# Side-chain replacements in a minibinder against an archaeal D,D-heptose 1,7-bisphosphate phosphatase

A surface that mixes small nonpolar side chains with acids and bases poses a difficult chemical problem: covering the nonpolar groups also strips water from the neighbouring charges. The site considered here, on an archaeal D,D-heptose 1,7-bisphosphate phosphatase, was a largely helical surface of this kind. Nothing was measured at the bench; all structures and effects on binding were model predictions.

Target sequence: MTEGRAAVLVDRDDTLCPDVPHNGDPAKMHVFPYVPEAVRRLNDAGFLVLVVTNQSGIGRGMYTVDDMMAVNAEMERQIAVGGGRIDDVFFCPHRPDEACDCRKPKVGMGLQAIRKYGLDVSRCYMVGDKDKDVQFGESLGIKSYQVSGTFTFADAVDEILRDFRNGN

Starting minibinder sequence: QSRREREEELRRALKALREAEERFERLKNEGASKAELVAAAAETHRRAMDVWMAAKKLGDKEGMRQYLRVAKFWVRVIVRVN

Predicted starting complex, target first:
Amino acid sequence: MTEGRAAVLVDRDDTLCPDVPHNGDPAKMHVFPYVPEAVRRLNDAGFLVLVVTNQSGIGRGMYTVDDMMAVNAEMERQIAVGGGRIDDVFFCPHRPDEACDCRKPKVGMGLQAIRKYGLDVSRCYMVGDKDKDVQFGESLGIKSYQVSGTFTFADAVDEILRDFRNGN
Amino acid sequence: QSRREREEELRRALKALREAEERFERLKNEGASKAELVAAAAETHRRAMDVWMAAKKLGDKEGMRQYLRVAKFWVRVIVRVN
Repeated sequence: MTEGRAAVLVDRDDTLCPDVPHNGDPAKMHVFPYVPEAVRRLNDAGFLVLVVTNQSGIGRGMYTVDDMMAVNAEMERQIAVGGGRIDDVFFCPHRPDEACDCRKPKVGMGLQAIRKYGLDVSRCYMVGDKDKDVQFGESLGIKSYQVSGTFTFADAVDEILRDFRNGN
Repeated sequence: QSRREREEELRRALKALREAEERFERLKNEGASKAELVAAAAETHRRAMDVWMAAKKLGDKEGMRQYLRVAKFWVRVIVRVN
């Protein structure tokens, strides 16, 4: 029986980089200094690293999907220079008041990732900074870590790698 | 900024991208270090994003898509050489 793939689903803003509200400008993208190596450690352990991000600025008309893709490409460049690799980005373009299935804590982006990559939920983790990110992960049956000023993405990666070794 | 000025910006950005690509290839063929290749690929990525921005200023959606693909290609190059 073939095992499903392992992945870390991760929020972008206030998790991989400081939040710049409604950012459509690649020049304002700056990942936290510890992020590239932390991503590389996940890559080396065999995890896909998949971004799941609410981008309501698109639905609000503040920037376009093309703008967001350029911001994400810059994020990926900064991570790649430091040895890490982002494997895919999933996003929700909708305003908070719009009917959709994809805006976290709804699970649409997670379901897309699971289907696209054949993920095994028991081998996956979610990392984000907000309660809705934890709620998103729990709704999918995925172990979740909430980052903050005192518990960084790098700290979450330490815990994930420890948990993955112990549970596998 | 006039349309003529935006078109000149695009031409300069395309030239700079071509030059960065050529420099990367020369460094690769000369057996340059990993660090040198990463830096050259990162520079080439920045030049591709300059073209993307110039295309955006002209409203050129096809150009924006094309040069975002070029930029993402250079991210993959960074991953491979690093």

In each trial, a script made replacements in the running best, and the variant was compared with that design. The 82-residue starting binder could not be placed reliably on the target, so its contacts were unknown.

## Binder helix 2 and the end of helix 3

Trial 1 combined V38M in binder helix 2 with V79D in helix 3; neither valine had a known partner. The modelled interaction became weaker. With a longer side chain at one position and a charge at the other, the binder still lacked a dependable placement, leaving no contacts to explain the result.

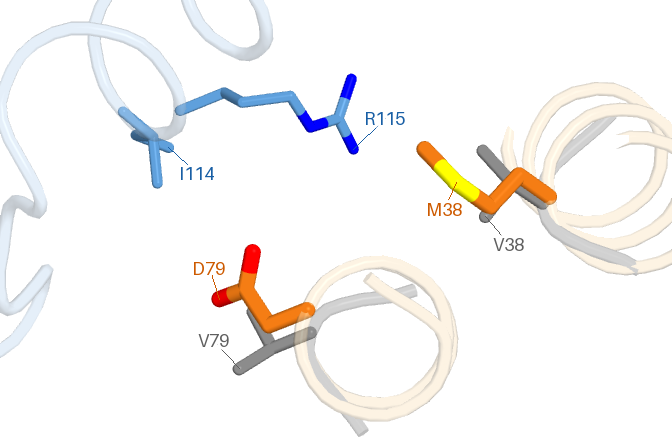
V79D and V38M near target I114 and R115, with the old binder laid onto the new pose (old side chains gray, new ones orange, target residues blue). Each close-up shows one of several predicted models, with close polar atoms joined by dashes; some don't hold up in repeat predictions, and the text doesn't count them.

Trial 2 made V38P and A42M, both at helix 2 positions without assigned contacts. This weakened the modelled interaction, and the placement remained uncertain. Proline cannot donate a backbone hydrogen bond and may have disturbed the helix, although its effect was not separated from that of methionine.

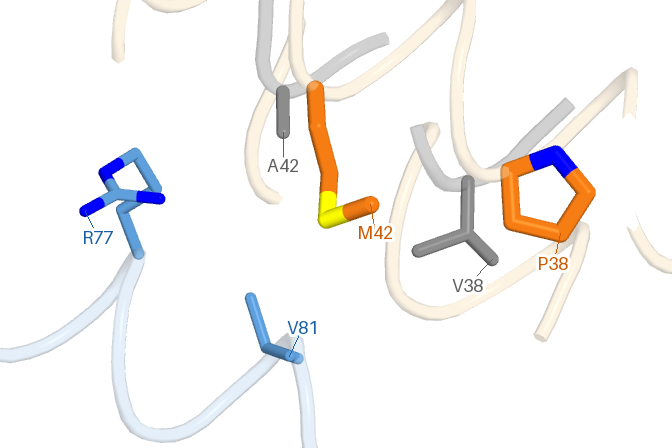
A42M and V38P beside target R77 and V81.

In trial 3, H45S and K56G shortened two helix 2 residues whose partners were likewise unknown. The modelled interaction was weaker than that of the starting design. No reliable contacts emerged, but lost side-chain surface and the low helix propensity of glycine were both plausible causes.

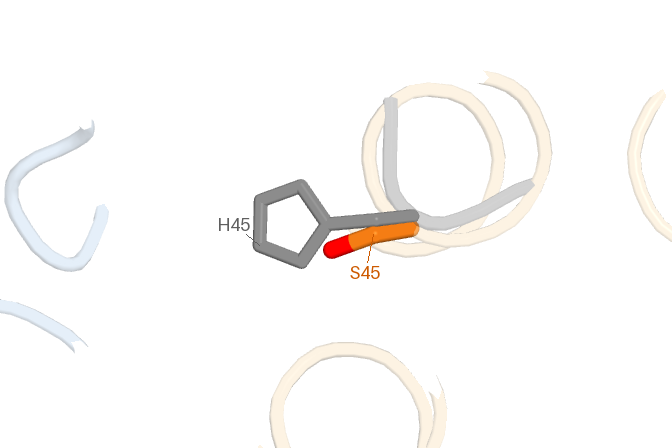
H45S, with the old binder laid onto the new pose and no target residue near enough to draw.

Trial 4 reversed a charge in helix 2 with R46D and enlarged a residue near the binder's C terminus with V81I, again without known prior contacts. The modelled interaction grew stronger, and this variant became the running best. The binder now had a defined position, in which D46 formed a salt bridge with target R77 while lying near the like-charged target E74. Binder I81 made no persistent contact. Relief of repulsion between the old arginine and target R77 was a reasonable explanation, though neither replacement was tested alone.

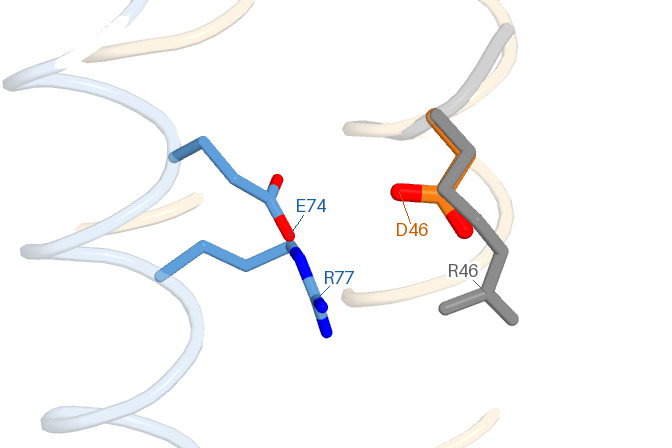
R46D beside target E74 and R77.

## The middle of the target helix and its aspartate end

Trial 5 introduced H45F and M64R. Binder H45 had rested against target R77, while M64, in helix 3, had only grazed target D66. The modelled interaction became much stronger, and both replacements were carried into the running best.

F45 lay against target A73, E74 and R77, and R64 formed a salt bridge with target D66. Elsewhere, binder M49 gained contact with target P26, and binder K61 gave up its own bridge to target D66. The phenyl ring probably suited the surface formed by an alanine and the aliphatic stems of two charged residues, while arginine offered a complementary charge that methionine lacked. The share of each replacement was unresolved.

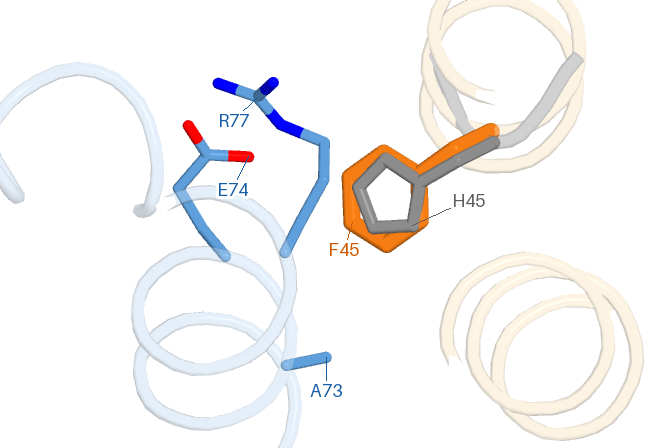
H45F with target A73, E74 and R77.

Trial 6 removed two charges through D46S and R64M. In the running best, D46 remained near target E74, no longer showing its bridge to target R77, and R64 paired with target D66. A much weaker modelled interaction resulted, and the binder could no longer be placed with confidence. Loss of the R64 salt bridge was a likely contributor, but serine at position 46 may also have mattered.

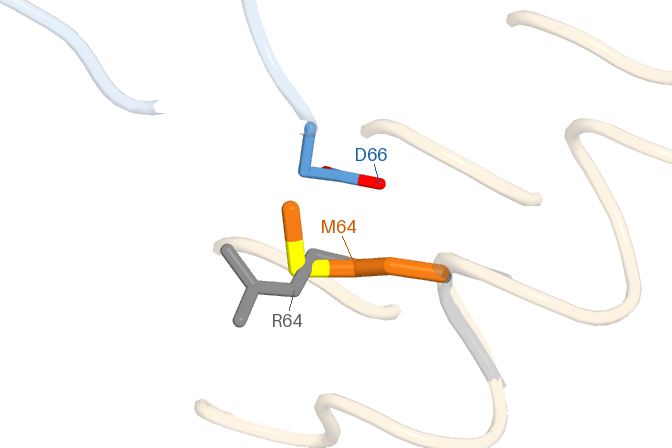
R64M near target D66, with the variant laid onto the earlier design's pose.

## Binder helix 3 and the target loop

Trial 7 placed aromatic residues in helix 3 with L68F and V79W. L68 had contacted target M69 and A70, and V79 had lain against target R85. The modelled interaction weakened sharply.

F68 touched target M69 and A73, while W79 covered target G83, G84 and R85 and hydrogen-bonded to the G83 backbone. Binder K72 also gained a salt bridge with target E76. However, helix 2 lost the contacts of V38 with target V81, F45 with target E74, and M49 with target P26. The larger rings may have shifted the binder, gaining contacts on one helix at the expense of the other.

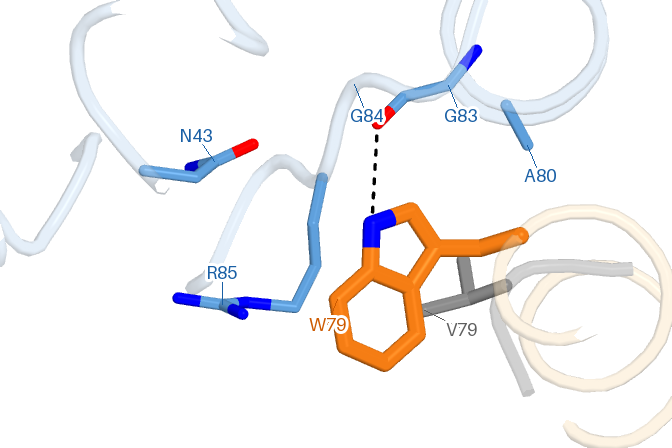
V79W among target N43, A80, G83, G84 and R85.

In trial 8, R64H replaced the partner of target D66, and L68M replaced the leucine over target M69 and A70. The variant had a far weaker modelled interaction and no dependable placement. Histidine, shorter than arginine and mostly neutral, would be unlikely to preserve the salt bridge, and the more flexible methionine may have added a cost.

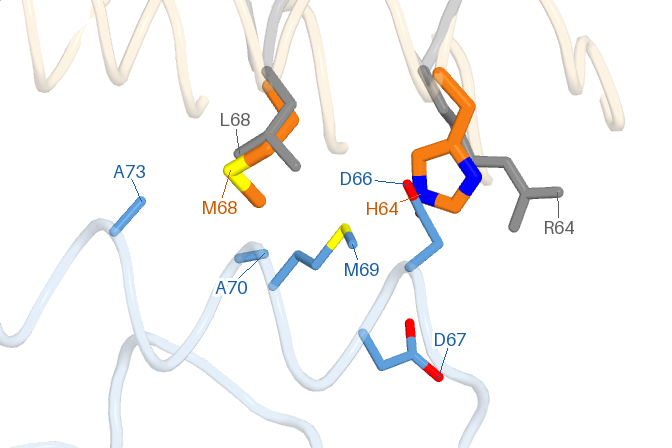
L68M and R64H, laid onto the earlier design's pose, with target D66, D67, M69, A70 and A73.

Trial 9 paired V79P with I81L. V79 had touched target R85, whereas I81 had no consistent partner. The modelled interaction was much weaker. P79 contacted target A80 and R85, and L81 remained without a steady partner, but binder N82 lost its hydrogen bond to the backbone of target A80. Proline may have distorted the end of helix 3 and displaced that terminal asparagine.

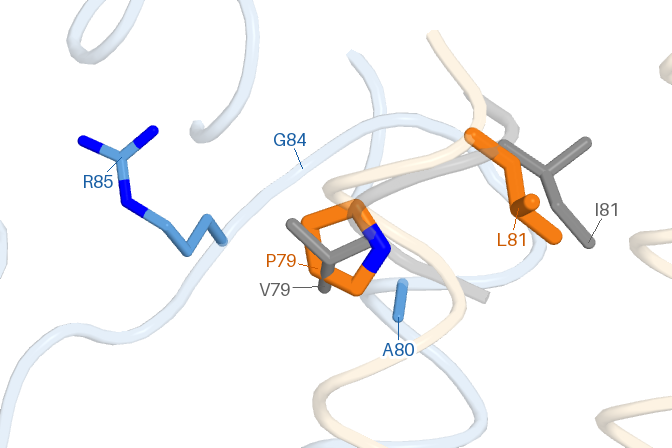
V79P and I81L near target A80, G84 and R85.

Trial 10 made V75H and N82V. V75 had sat against target E76 and R77; N82 had hydrogen-bonded to the target A80 backbone and touched target G83. Together they greatly weakened the modelled interaction, leaving the binding geometry uncertain. A valine side chain could not supply that hydrogen bond, and histidine may have fitted poorly in the space occupied by V75.

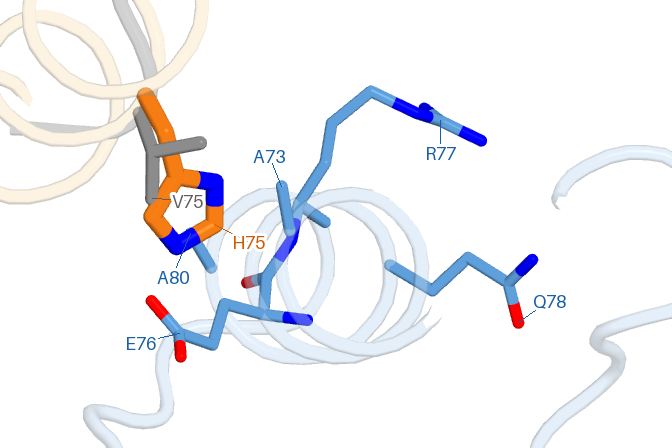
V75H, laid onto the earlier design's pose, with target A73, E76, R77, Q78 and A80.

Trial 11 combined V75Y, at the contact with target E76 and R77, and I78Q, where isoleucine had covered target A80 and V81. The modelled interaction became far weaker, and new contacts could not be assigned. Tyrosine may have crowded the target helix, while glutamine would have brought a polar amide to a nonpolar patch.

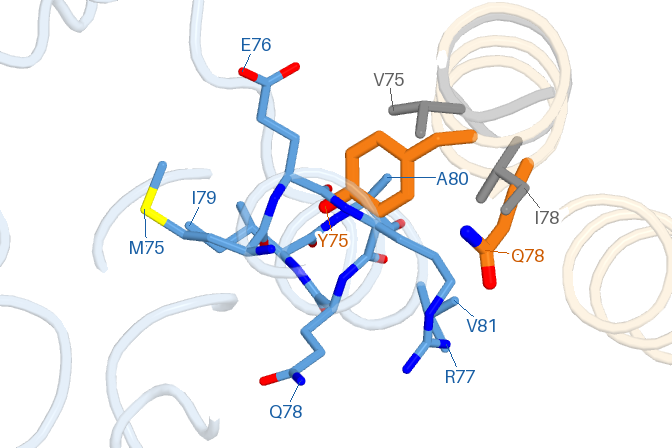
V75Y and I78Q, laid onto the earlier design's pose, along target M75 through V81.

In trial 12, L68N and V75N replaced the leucine on target M69 and A70 and the valine on target E76 and R77. A large weakening of the modelled interaction followed, with no trustworthy placement. Asparagine is small, so its polarity and modest helix propensity were likelier causes than crowding.

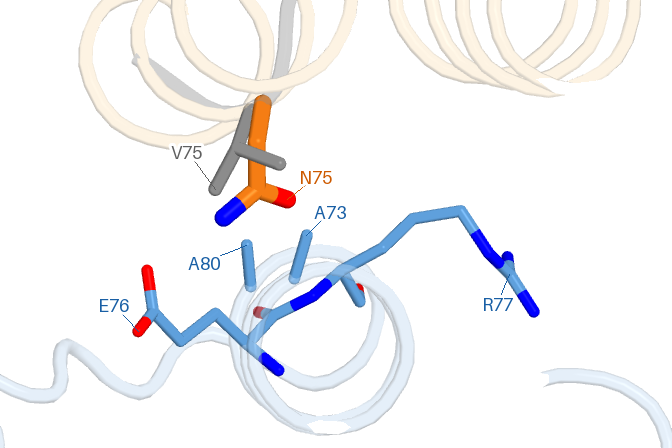
V75N, laid onto the earlier design's pose, with target A73, E76, R77 and A80.

## The two ends of the interface

Trial 13 joined A55L, at a helix 2 position with no stable target contact, to R64M, at the salt bridge with target D66. The modelled interaction weakened greatly, and the binder's position became uncertain. All three variants that replaced R64 had thus fared poorly, supporting a role for its charge, although each carried a second replacement.

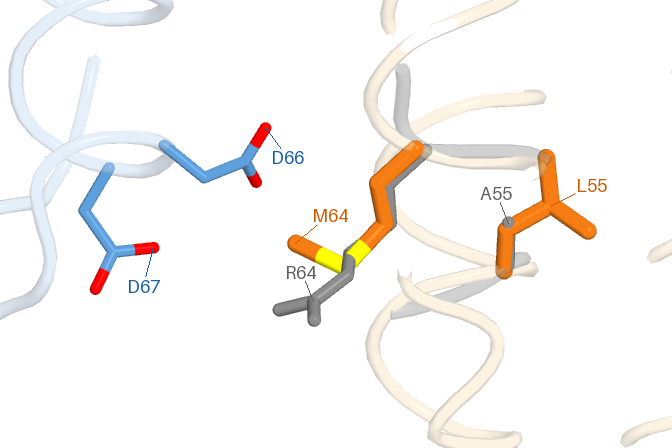
R64M and A55L, laid onto the earlier design's pose, near target D66 and D67.

Trial 14 introduced I78Y and V79R, where the old residues had met target A80 and V81, and target R85, respectively. The modelled interaction was far weaker than that of the running best. No reliable arrangement was found, but tyrosine may have been too bulky for the small nonpolar patch, and arginine may have been repelled by target R85.

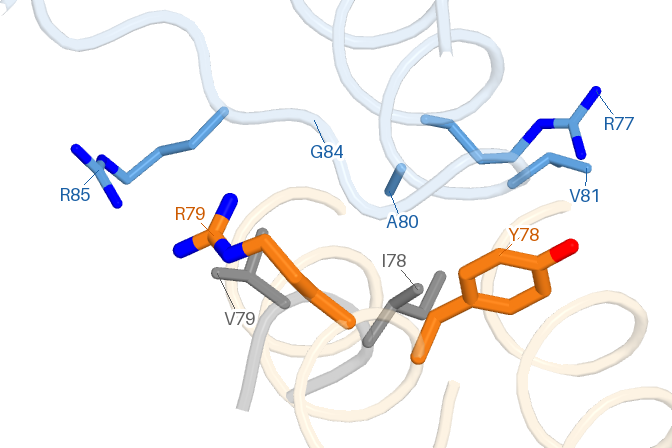
I78Y and V79R with target R77, A80, V81, G84 and R85.

Trial 15 altered helix 2 with V38W and W52R. V38 had touched target V81, and W52 had spanned target P26 and A70. The pair made the modelled interaction much weaker and left the complex poorly defined. Arginine was probably a poor substitute for an indole ring over proline and alanine, and tryptophan may not have fitted at position 38.

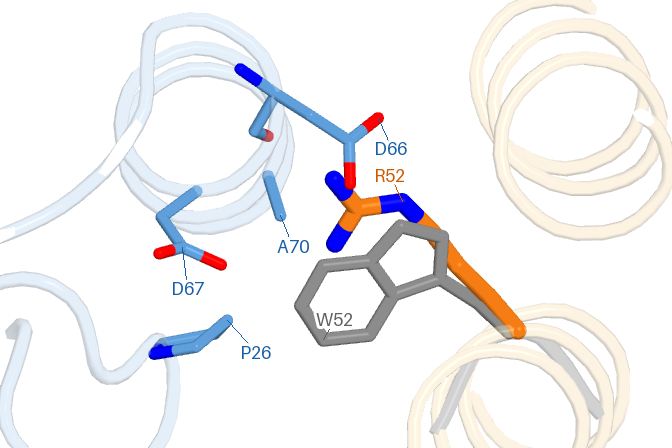
W52R, laid onto the earlier design's pose, with target P26, D66, D67 and A70.

Trial 16 made L68P and N82F. L68 had rested on target M69 and A70, while N82 had engaged the target A80 backbone and target G83. The modelled interaction became weaker.

P68 retained the leucine's partners, and F82 lay against target V81. Binder R65 gained contact with target D66, and binder R69 formed a salt bridge to that aspartate and touched target M69. Binder V38 lost contact with target V81, and binder D46 was no longer close to target E74. The new contacts may have partly offset the costs of a proline within helix 3 and the missing terminal hydrogen bond.

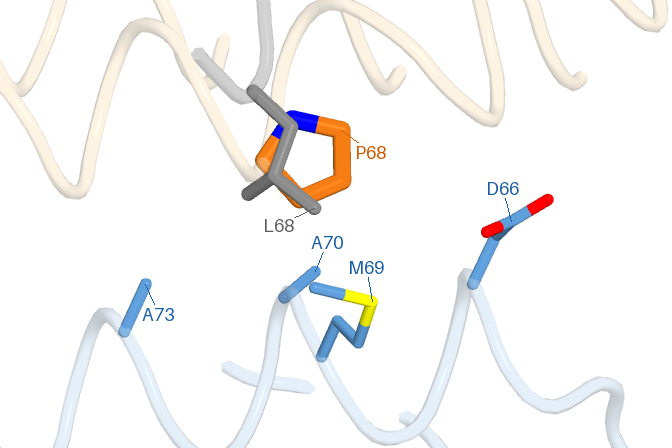
L68P with target D66, M69, A70 and A73.

## Binder position 75 and the end of helix 2

Trial 17 placed charges at two nonpolar positions through W52R and V75D. The tryptophan had covered target P26 and A70, and the valine had met target E76 and R77. The modelled interaction weakened substantially, and the binder had no credible placement. Aspartate may have been repelled by target E76 despite the nearby arginine, and loss of the indole ring, as in trial 15, could also have contributed.

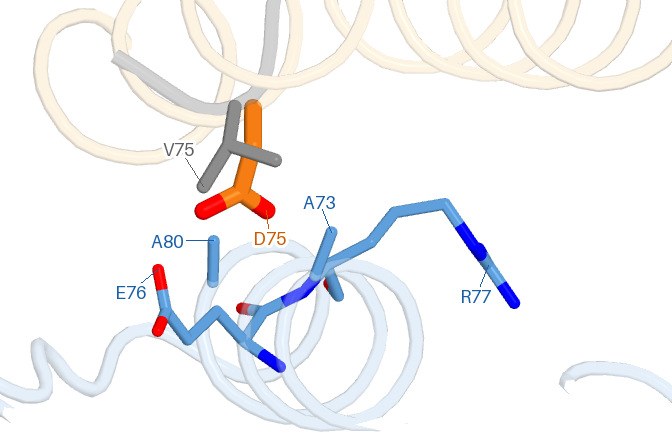
V75D, laid onto the earlier design's pose, with target A73, E76, R77 and A80.

Trial 18 combined K56A with V75L. K56 had formed a salt bridge with target D67, and V75 had lain against target E76 and R77. The result was a much weaker modelled interaction. A56 made no lasting contact, whereas L75 kept the valine's partners. The missing salt bridge was the most evident explanation, although a poorer fit of leucine could not be excluded.

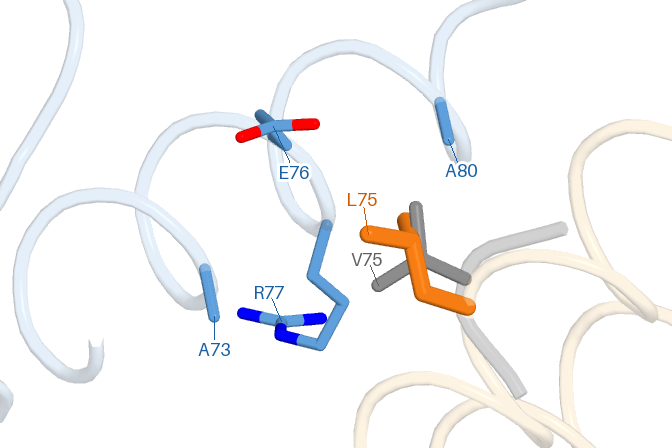
V75L with target A73, E76, R77 and A80.

## The complete interface

The best design overall came from trial 5 and carried H45F, R46D, M64R and V81I. Its modelled interaction was much stronger than that of the starting design, and its interface was predicted with confidence.

Final minibinder sequence: QSRREREEELRRALKALREAEERFERLKNEGASKAELVAAAAETFDRAMDVWMAAKKLGDKEGRRQYLRVAKFWVRVIVRIN

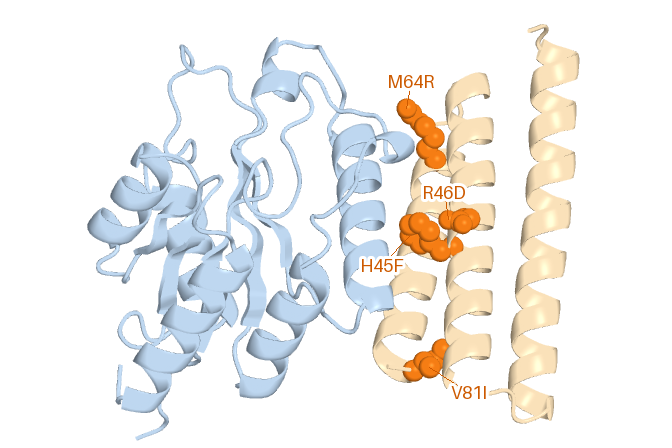
The whole final complex, with the target pale blue, the binder pale orange and the side chains that differ from the start shown as orange spheres.

The predictions favored a binder that laid nonpolar side chains from two helices along the target helix. On helix 2, aromatic F45 covered target A73, E74 and R77, M49 and W52 covered target P26 and A70, and V38 met target V81. Helix 3 used compact aliphatic residues: L68 on target M69 and A70, V75 on target E76 and R77, I78 on target A80 and V81, and V79 on target R85.

Polar contacts were favored at both ends of this strip. At one end, positively charged K56 and R64 paired with target D67 and D66, respectively; at the other, N82 hydrogen-bonded to the target A80 backbone. Aspartate at binder position 46 was accommodated despite its proximity to target E74.

Because replacements always came in pairs, preferences at single positions remained inferences. The predictions disfavored variants that removed either positive charge facing the target aspartates, put larger or more polar residues at the compact aliphatic positions, replaced W52 with arginine, exchanged N82 for a nonpolar residue, or introduced proline into the contacting helices.